The target was a DUF6508 domain-containing protein from Nitriliruptor, possibly a single domain of it: MSETIAGNTGYLGYTGGWAPVCALIEPLERDEPDAIQRLLREAHRSGLVTSFDWPTWMTGRGRELSGHPEQIAGATLEECRRLLVAHVRRDRFVTGHLRAMIDGGEVPTILRRAAELTGNA

The starting binder was a nanobody: QVQLVESGGGSAQPGGSLRLSCAVSGSIFGILAMGWFRQAPGKQRELVARIEIPFGKTNYADSVKGRFTISRDNGWNTVYLQSNSLKPEDSAVYYCNVMSESEDDWDEYNYWGQGTQVTVSS

The two are predicted to dock like this:
């Protein structure tokens, strides 16, 4: 993301909000103690976890991304946010879901793409 | 106003089949799953079959695996339970359920139908 559009991203700055979350890629991959709790805390503090109809989204665009790292590598920042949110929200419904998505590489792939887009790589 | 209306219940002989339908009217935000529960007299309500919306995963009670099949229409307006090889122990009131996530927070909501009786002769 090269520029802020009219409406100023000030305190809600999306690029700055991603930095603490993207810093967790390696802790998550190493399964460090509390890494998942830290991910959830930083994503909420940064305003990334907001409600939307993620179950419906996962039947369309989300399905094209999930399980397809080459598609995630070309995703927009908003698509990265939505896919992350879908996995965070599903974890409340399906025990162990976030751990599985980290172990399978999907969450790290989302975060690496977001880091690339926000200059946090 | 959201309403869930079951149909297709009734009497069957052992080994027979029934197809239950649940029509969903109204709009429900954030549907996570649709499914069927049942309750026999003196027993607790139990899950029979469920289909998760975002990933399509199905779950069945062990007592019905291989005999019952859950499905839904493409518009998510109707969920079905095809109940084959019925046994007397399948006799119960069957309830349609939709589980959703609220728009504004993390709360989960459950919507229930009125129930439809299934009776299998002993």
């Amino acid at each position: 993301m090269s520029e802020t559009i009219a409406g100023n991203t000030g305190y809600l700055g999306y690029t700055g909000g991603w930095a603490p979350v993207c810093a967790l890629i390696e802790p998550l991959e190493r399964d460090e103690p509390d890494a998942i709790q830290r991910l959830l805390r930083e994503a909420h503090r940064s305003g990334l976890v907001t409600s939307f109809d993620w179950p419906t989204w996962m039947t369309g665009r989300g399905r094209e991304l999930s399980g397809h790292p080459e598609q995630i590598a070309g995703a927009t920042l908003e698509e990265c946010r939505r896919l992350l949110v879908a996995h965070v929200r599903r974890d409340r419904f399906v025990t162990g879901h976030l751990r599985a998505m980290i172990d399978g590489g999907e969450v790290p792939t989302i975060l690496r793409r977001a880091a690339e887009l926000t200059g946090n790589a | 106003q959201v309403q869930l209306v079951e149909s297709g219940g009734g009497s069957a002989q052992p080994g027979g089949s029934l197809r239950l339908s649940c029509a969903v009217s109204g709009s429900i935000f954030g549907i996570l799953a649709m499914g069927w529960f049942r309750q026999a007299p003196g027993k607790q309500r139990e899950l029979v079959a469920r289909i998760e919306i975002p990933f399509g995963k199905t779950n069945y009670a062990d007592s019905v695996k291989g005999r019952f099949t859950i499905s839904r229409d493409n518009g998510w307006n109707t969920v079905y339970l095809q109940s084959n090889s019925l046994k007397p122990e399948d006799s119960a009131v069957y309830y349609c359920n939709v589980m959703s996530e609220s728009e504004d927070d993390w709360d989960e909501y459950n919507y229930w139908g009125q129930g439809t009786q299934v009776t299998v002769s002993s």

The site was a largely helical patch of the target, including Trp54, Pro55, Met58, Arg89, Arg90, Arg92 and Phe93, beside the loop bearing Ser51, Phe52 and Asp53. All three of the nanobody's binding loops, CDR1 to CDR3, touched it. Residues are numbered sequentially along each chain, without an antibody numbering scheme. Every structure and binding effect here was computed, and none was measured. Each step altered the incumbent, the best design so far, and was compared with it.

The first step changed phenylalanine 55 to isoleucine in CDR2, and the variant was predicted to bind worse. The phenylalanine had rested against the target's Met58 and Arg90, neighbors that suit a flat aromatic ring. The variant could not be placed reliably on the target, so its contacts were unknown.

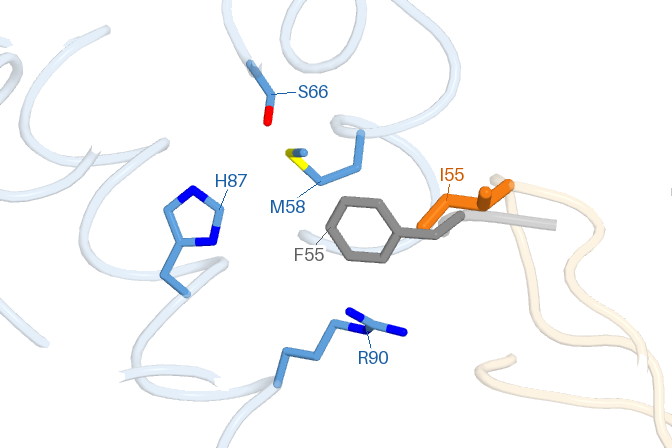
Phenylalanine 55 to isoleucine, overlaid on the earlier pose near Met58 and Arg90, with the old side chain gray, the new one orange and target residues blue. Here and below, any dashes link polar atoms that lie close in one sampled model; the description keeps to bonds found in a majority of the models.

Proline 54 to alanine in CDR2, with glutamate 103 to arginine in CDR3, was predicted to bind far better. Alanine kept proline's contacts with the target's Trp54, Pro55 and Met58, and arginine kept the backbone hydrogen bond to Ser51. The binder's Trp106 lost its backbone bond to Arg92. These contacts did not explain the gain, and neither substitution was tested alone. The pair entered the incumbent.

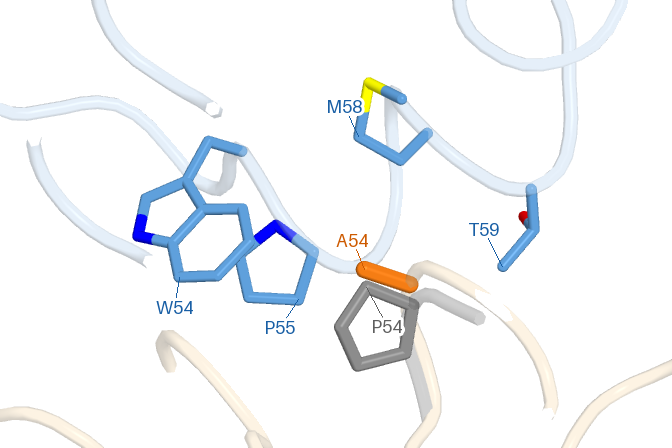
Proline 54 to alanine, near the target's Trp54, Pro55 and Met58.

Changing methionine 99 to tryptophan and glutamate 108 to leucine, both in CDR3, was predicted to be harmful. Position 99 still lay against the target's Phe93, and the binder's Leu108 and Ala33 now did too. More hydrophobic contact around that ring was evidently not enough, and the incumbent stayed.

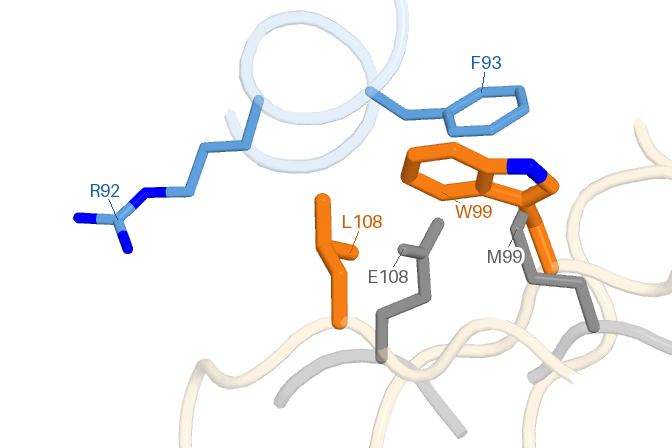
Methionine 99 to tryptophan and glutamate 108 to leucine, near the target's Arg92 and Phe93.

With phenylalanine 29 to methionine in CDR1, the nanobody was less likely to bind, by the model. The ring had covered the target's Phe52 and Asp53, whereas methionine reached only Asp53. Losing the contact between two aromatic residues was a plausible cost.

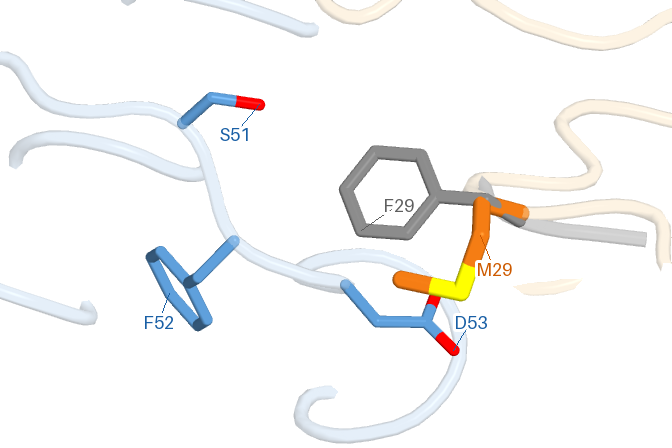
Phenylalanine 29 to methionine, near the target's Phe52 and Asp53.

Alanine 33 to leucine in CDR1, combined with glutamate 108 to isoleucine, was predicted to be helpful. The old residues had only grazed the target's Phe93, and neither replacement made a consistent contact. Elsewhere, the binder's Trp106 regained its backbone bond to Arg92, while its Met99 left Phe93. Any benefit may have been indirect, through loop shape. Both substitutions were carried forward.

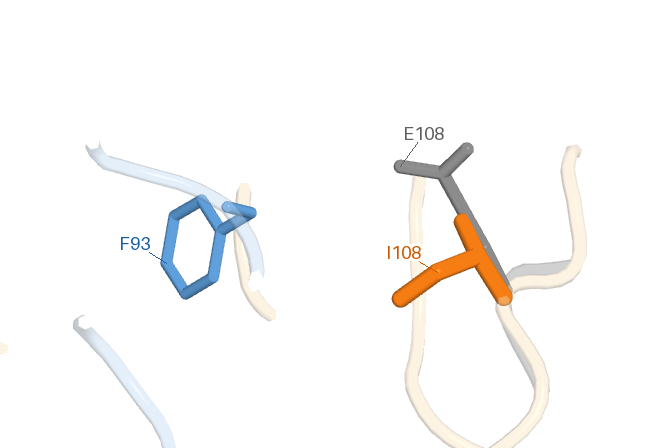
Glutamate 108 to isoleucine, near the target's Phe93.

The next step, glycine 30 to lysine in CDR1, was predicted to bind far worse. Glycine had skimmed the target's Asp53 and Pro55; lysine hydrogen-bonded to Ser51 and pressed against Phe52 and Pro55. In CDR3, Asp105 gained contacts with the target's Ser51 and Arg89 as Trp106 lost them. This rearrangement suggested that a long side chain here disturbed the neighboring loop.

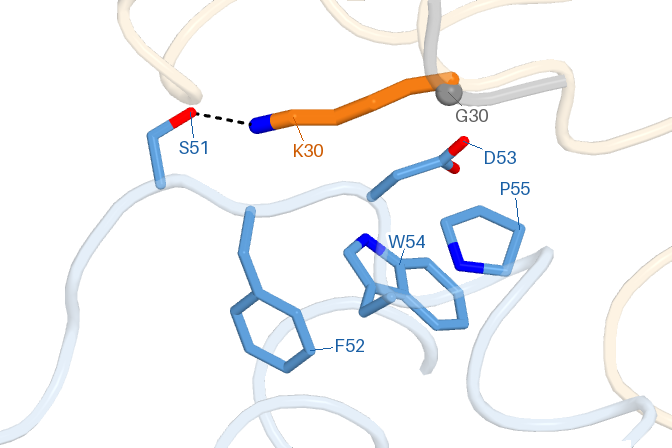
Glycine 30 to lysine, near the target's Ser51, Phe52 and Pro55.

Leucine 32 to tryptophan in CDR1, together with tryptophan 106 to aspartate in CDR3, was predicted to be harmful. The larger residue 32 kept the target's Trp54 and Phe93 and also reached Arg89 and Arg90. Asp106 exchanged packing against Val49, Thr50, Ser51 and Arg89 for a salt bridge to Arg89, retaining the backbone bond to Arg92. The new contacts looked attractive, and which substitution caused the loss remained unclear.

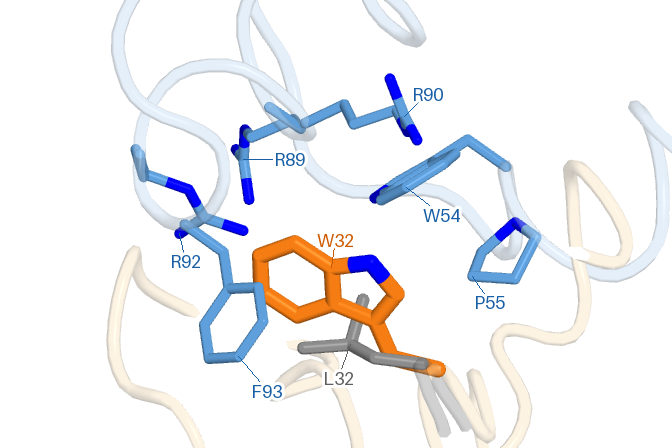
Leucine 32 to tryptophan, near the target's Trp54, Arg89, Arg90 and Phe93.

Shortening glutamate 52 to aspartate in CDR2 left the design less likely to bind, by the model. Both acids formed a salt bridge with the target's Arg90, but only glutamate also packed against it. Its extra methylene group therefore seemed to matter even with the charge preserved.

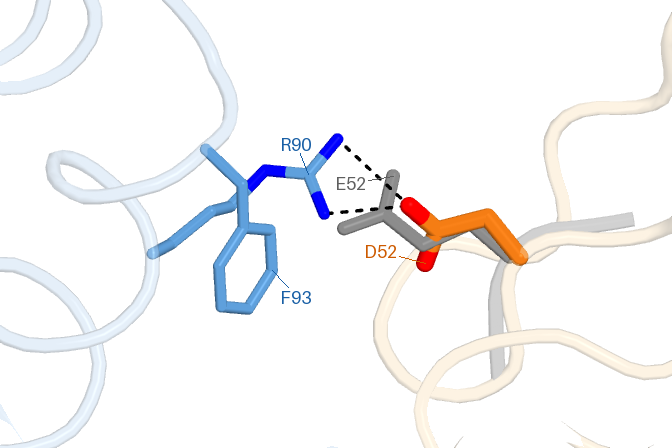
Glutamate 52 to aspartate, near the target's Arg90 and Phe93.

Tryptophan 106 to glycine, made alone, was predicted to bind better. It removed the packing against the target's Val49, Thr50, Ser51 and Arg89, leaving only the backbone hydrogen bond to Arg92, which needs no side chain. Glycine's flexibility may have let CDR3 settle more comfortably, though the contacts did not show this. The variant became the incumbent.

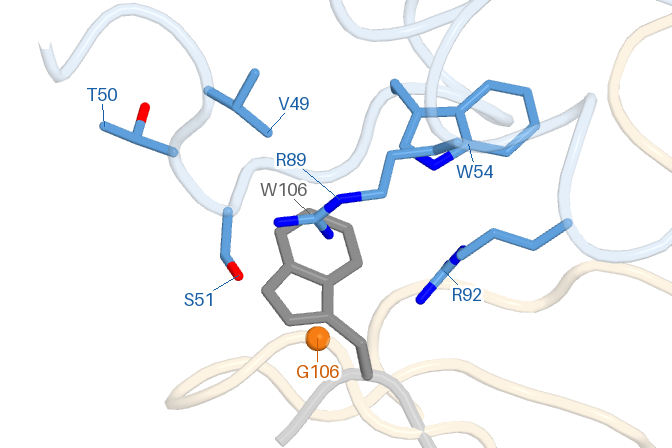
Tryptophan 106 to glycine, near the target's Val49, Ser51, Arg89 and Arg92.

Serine 102 to arginine and aspartate 104 to tyrosine, both in CDR3, were together predicted to be harmless, with no clear gain. Before and after, both positions merely brushed the target's Ser51, which probably explained their tolerance. The incumbent was retained.

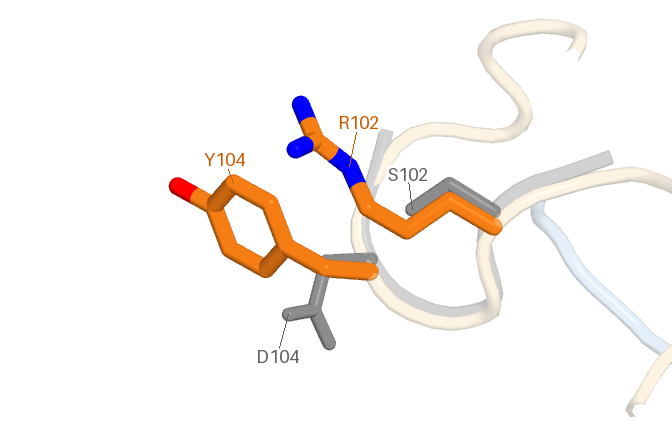
Serine 102 to arginine and aspartate 104 to tyrosine, with no target residue close enough to draw.

Pairing phenylalanine 55 to glycine with serine 102 to arginine made binding far less likely, by the model. No dependable pose emerged. Since arginine had been tolerated in the previous pair, suspicion fell on removing the ring that met the target's Met58 and Arg90, although this step did not isolate it.

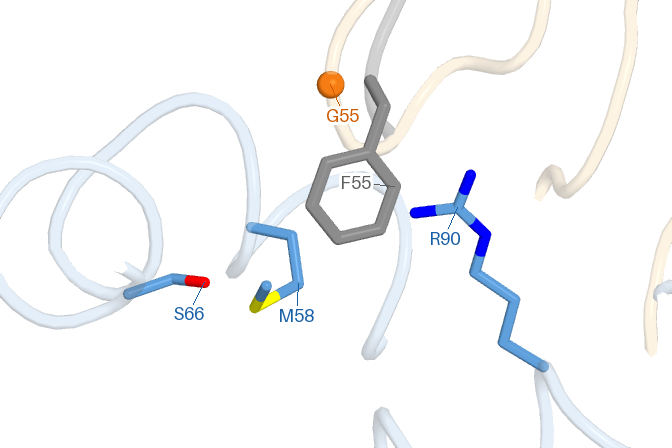
Phenylalanine 55 to glycine, near the target's Met58 and Arg90.

Isoleucine 108 to leucine was predicted to bind worse. Each isomer made only glancing contact with the target's Arg92, so the interface offered no explanation. Isoleucine branches closer to the backbone and may have supported CDR3 better.

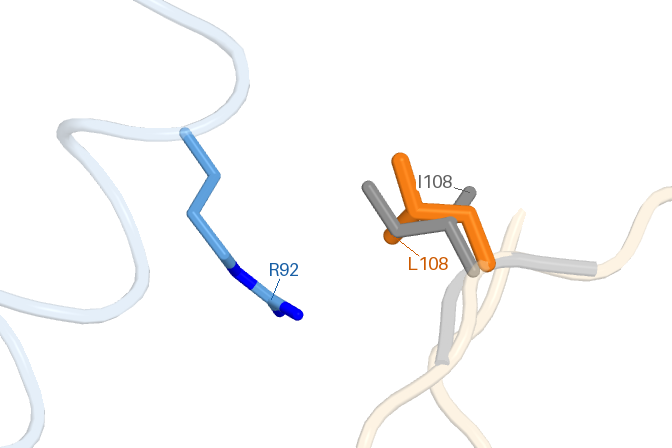
Isoleucine 108 to leucine, near the target's Arg92.

Phenylalanine 29 to tyrosine and phenylalanine 55 to tyrosine were jointly predicted to be very harmful. Both rings kept their partners, and Tyr29 added hydrogen bonds to the backbone of the target's Phe52 and Asp53. A hydroxyl can be costly to withdraw from water, but the contacts revealed no fault at either position.

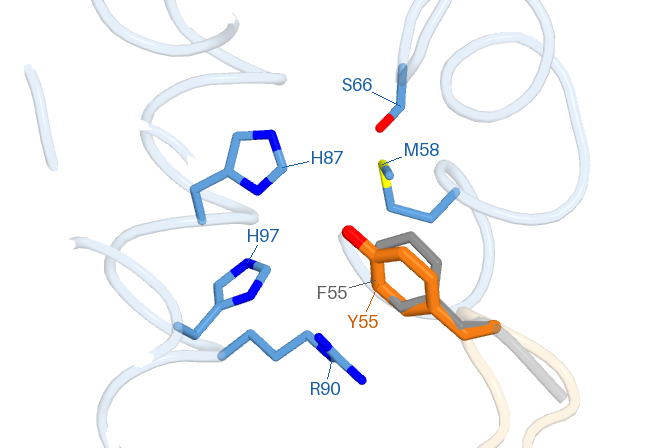
Phenylalanine 55 to tyrosine, near the target's Met58, His87 and Arg90.

For phenylalanine 29 to threonine, the prediction was far worse binding. The small polar side chain lost the target's Phe52 and scarcely reached Asp53. As with methionine, the result pointed to the value of the ring's broad surface.

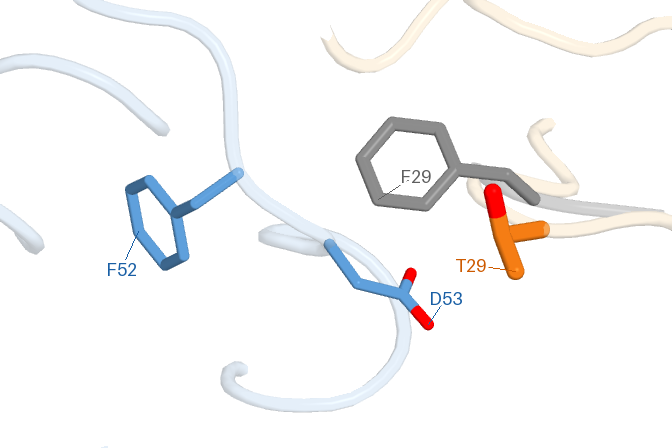
Phenylalanine 29 to threonine, near the target's Phe52 and Asp53.

Phenylalanine 29 to glutamine, with glutamate 101 to aspartate in CDR3, was far less likely to bind, by the model. Glutamine lost the target's Phe52 and only grazed Asp53. Aspartate preserved the hydrogen bond to Trp54 and the salt bridges to Arg89 and Arg92, and it gained Phe93 while the binder's Leu33 lost that contact. The missing ring could have accounted for the decline, leaving aspartate's own effect unknown.

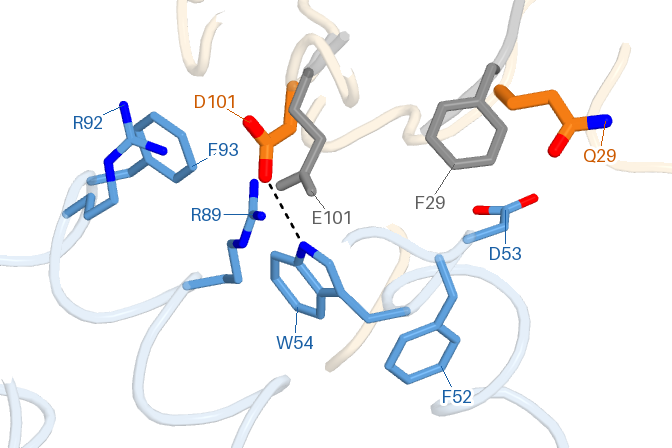
Phenylalanine 29 to glutamine and glutamate 101 to aspartate, near the target's Phe52, Trp54, Arg89 and Arg92.

A step combining phenylalanine 29 to leucine with leucine 33 to histidine was predicted to bind far worse. Though hydrophobic, Leu29 also missed the target's Phe52. His33 gave up the Phe93 contact that leucine made in the incumbent, while the binder's Ile108 picked it up. Either loss could have contributed.

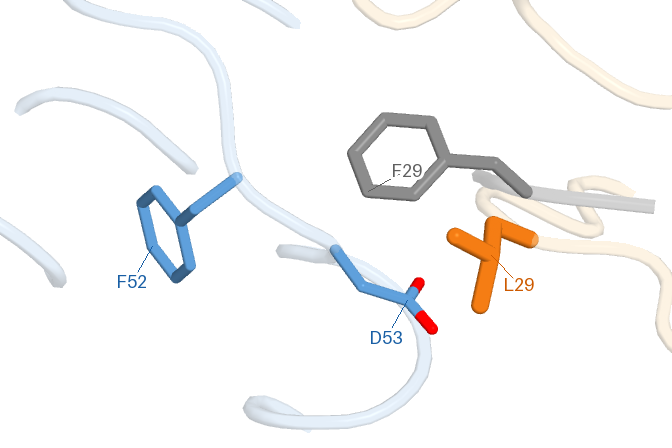
Phenylalanine 29 to leucine, near the target's Phe52 and Asp53.

Serine 100 to lysine in CDR3 made the nanobody more likely to bind, by the model. Neither residue touched the target consistently. The binder's Phe29 gained contact with the target's Ser51, while its Arg103 lost the backbone bond there, hinting at an indirect adjustment of the loops. The substitution was kept.

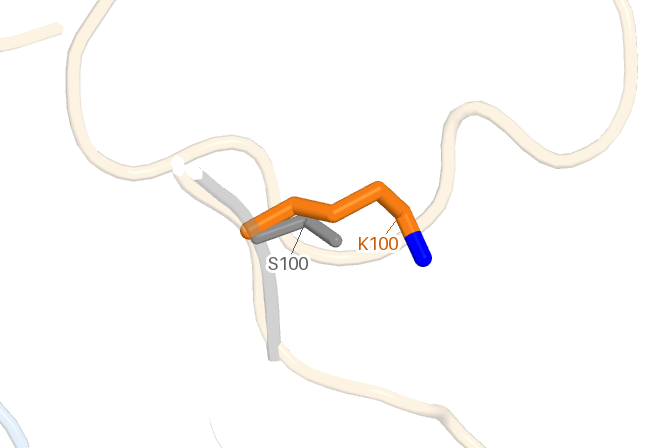
Serine 100 to lysine, with no target residue close enough to draw.

That variant was the best overall, with a confidently modelled interface, and was predicted to bind far better than the start. It carried Leu33, Ala54, Lys100, Arg103, Gly106 and Ile108: QVQLVESGGGSAQPGGSLRLSCAVSGSIFGILLMGWFRQAPGKQRELVARIEIAFGKTNYADSVKGRFTISRDNGWNTVYLQSNSLKPEDSAVYYCNVMKESRDDGDIYNYWGQGTQVTVSS

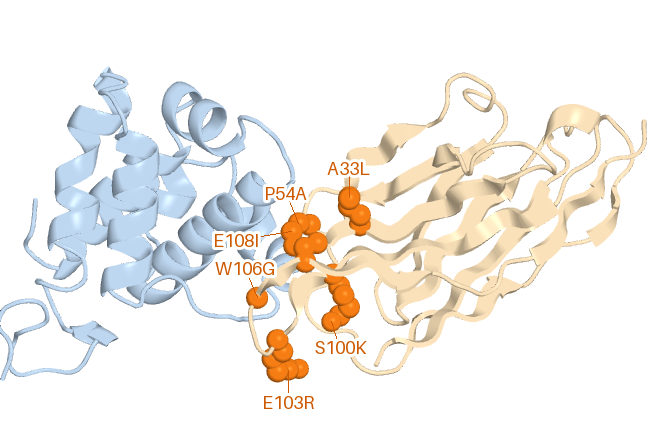
The final complex, with the target pale blue, the binder pale orange and the changed side chains as orange spheres.

Overall, the predictions favored phenylalanine at binder position 29, against the target's Ser51 to Asp53 loop, and at position 55, against Met58 and Arg90. They favored a full-length glutamate at 52 for the target's Arg90, and the best design kept Glu101 to engage Arg89, Arg92 and Trp54. The binder's Leu32, Leu33 and Met99 supplied hydrophobic contact with the target's Phe93, while its Ala54 fitted against Trp54, Pro55 and Met58. Glycine was preferred at binder positions 30 and 106, where the backbone bonded to the target's Asp53 and Arg92 respectively. Isoleucine was preferred to leucine at 108, and lysine to serine at 100, outside the direct interface.

The predictions argued against replacing either phenylalanine, shortening Glu52 or placing a long side chain at position 30. They also discouraged adding bulk simply to gain contacts, since several variants that touched more of the target were expected to bind worse.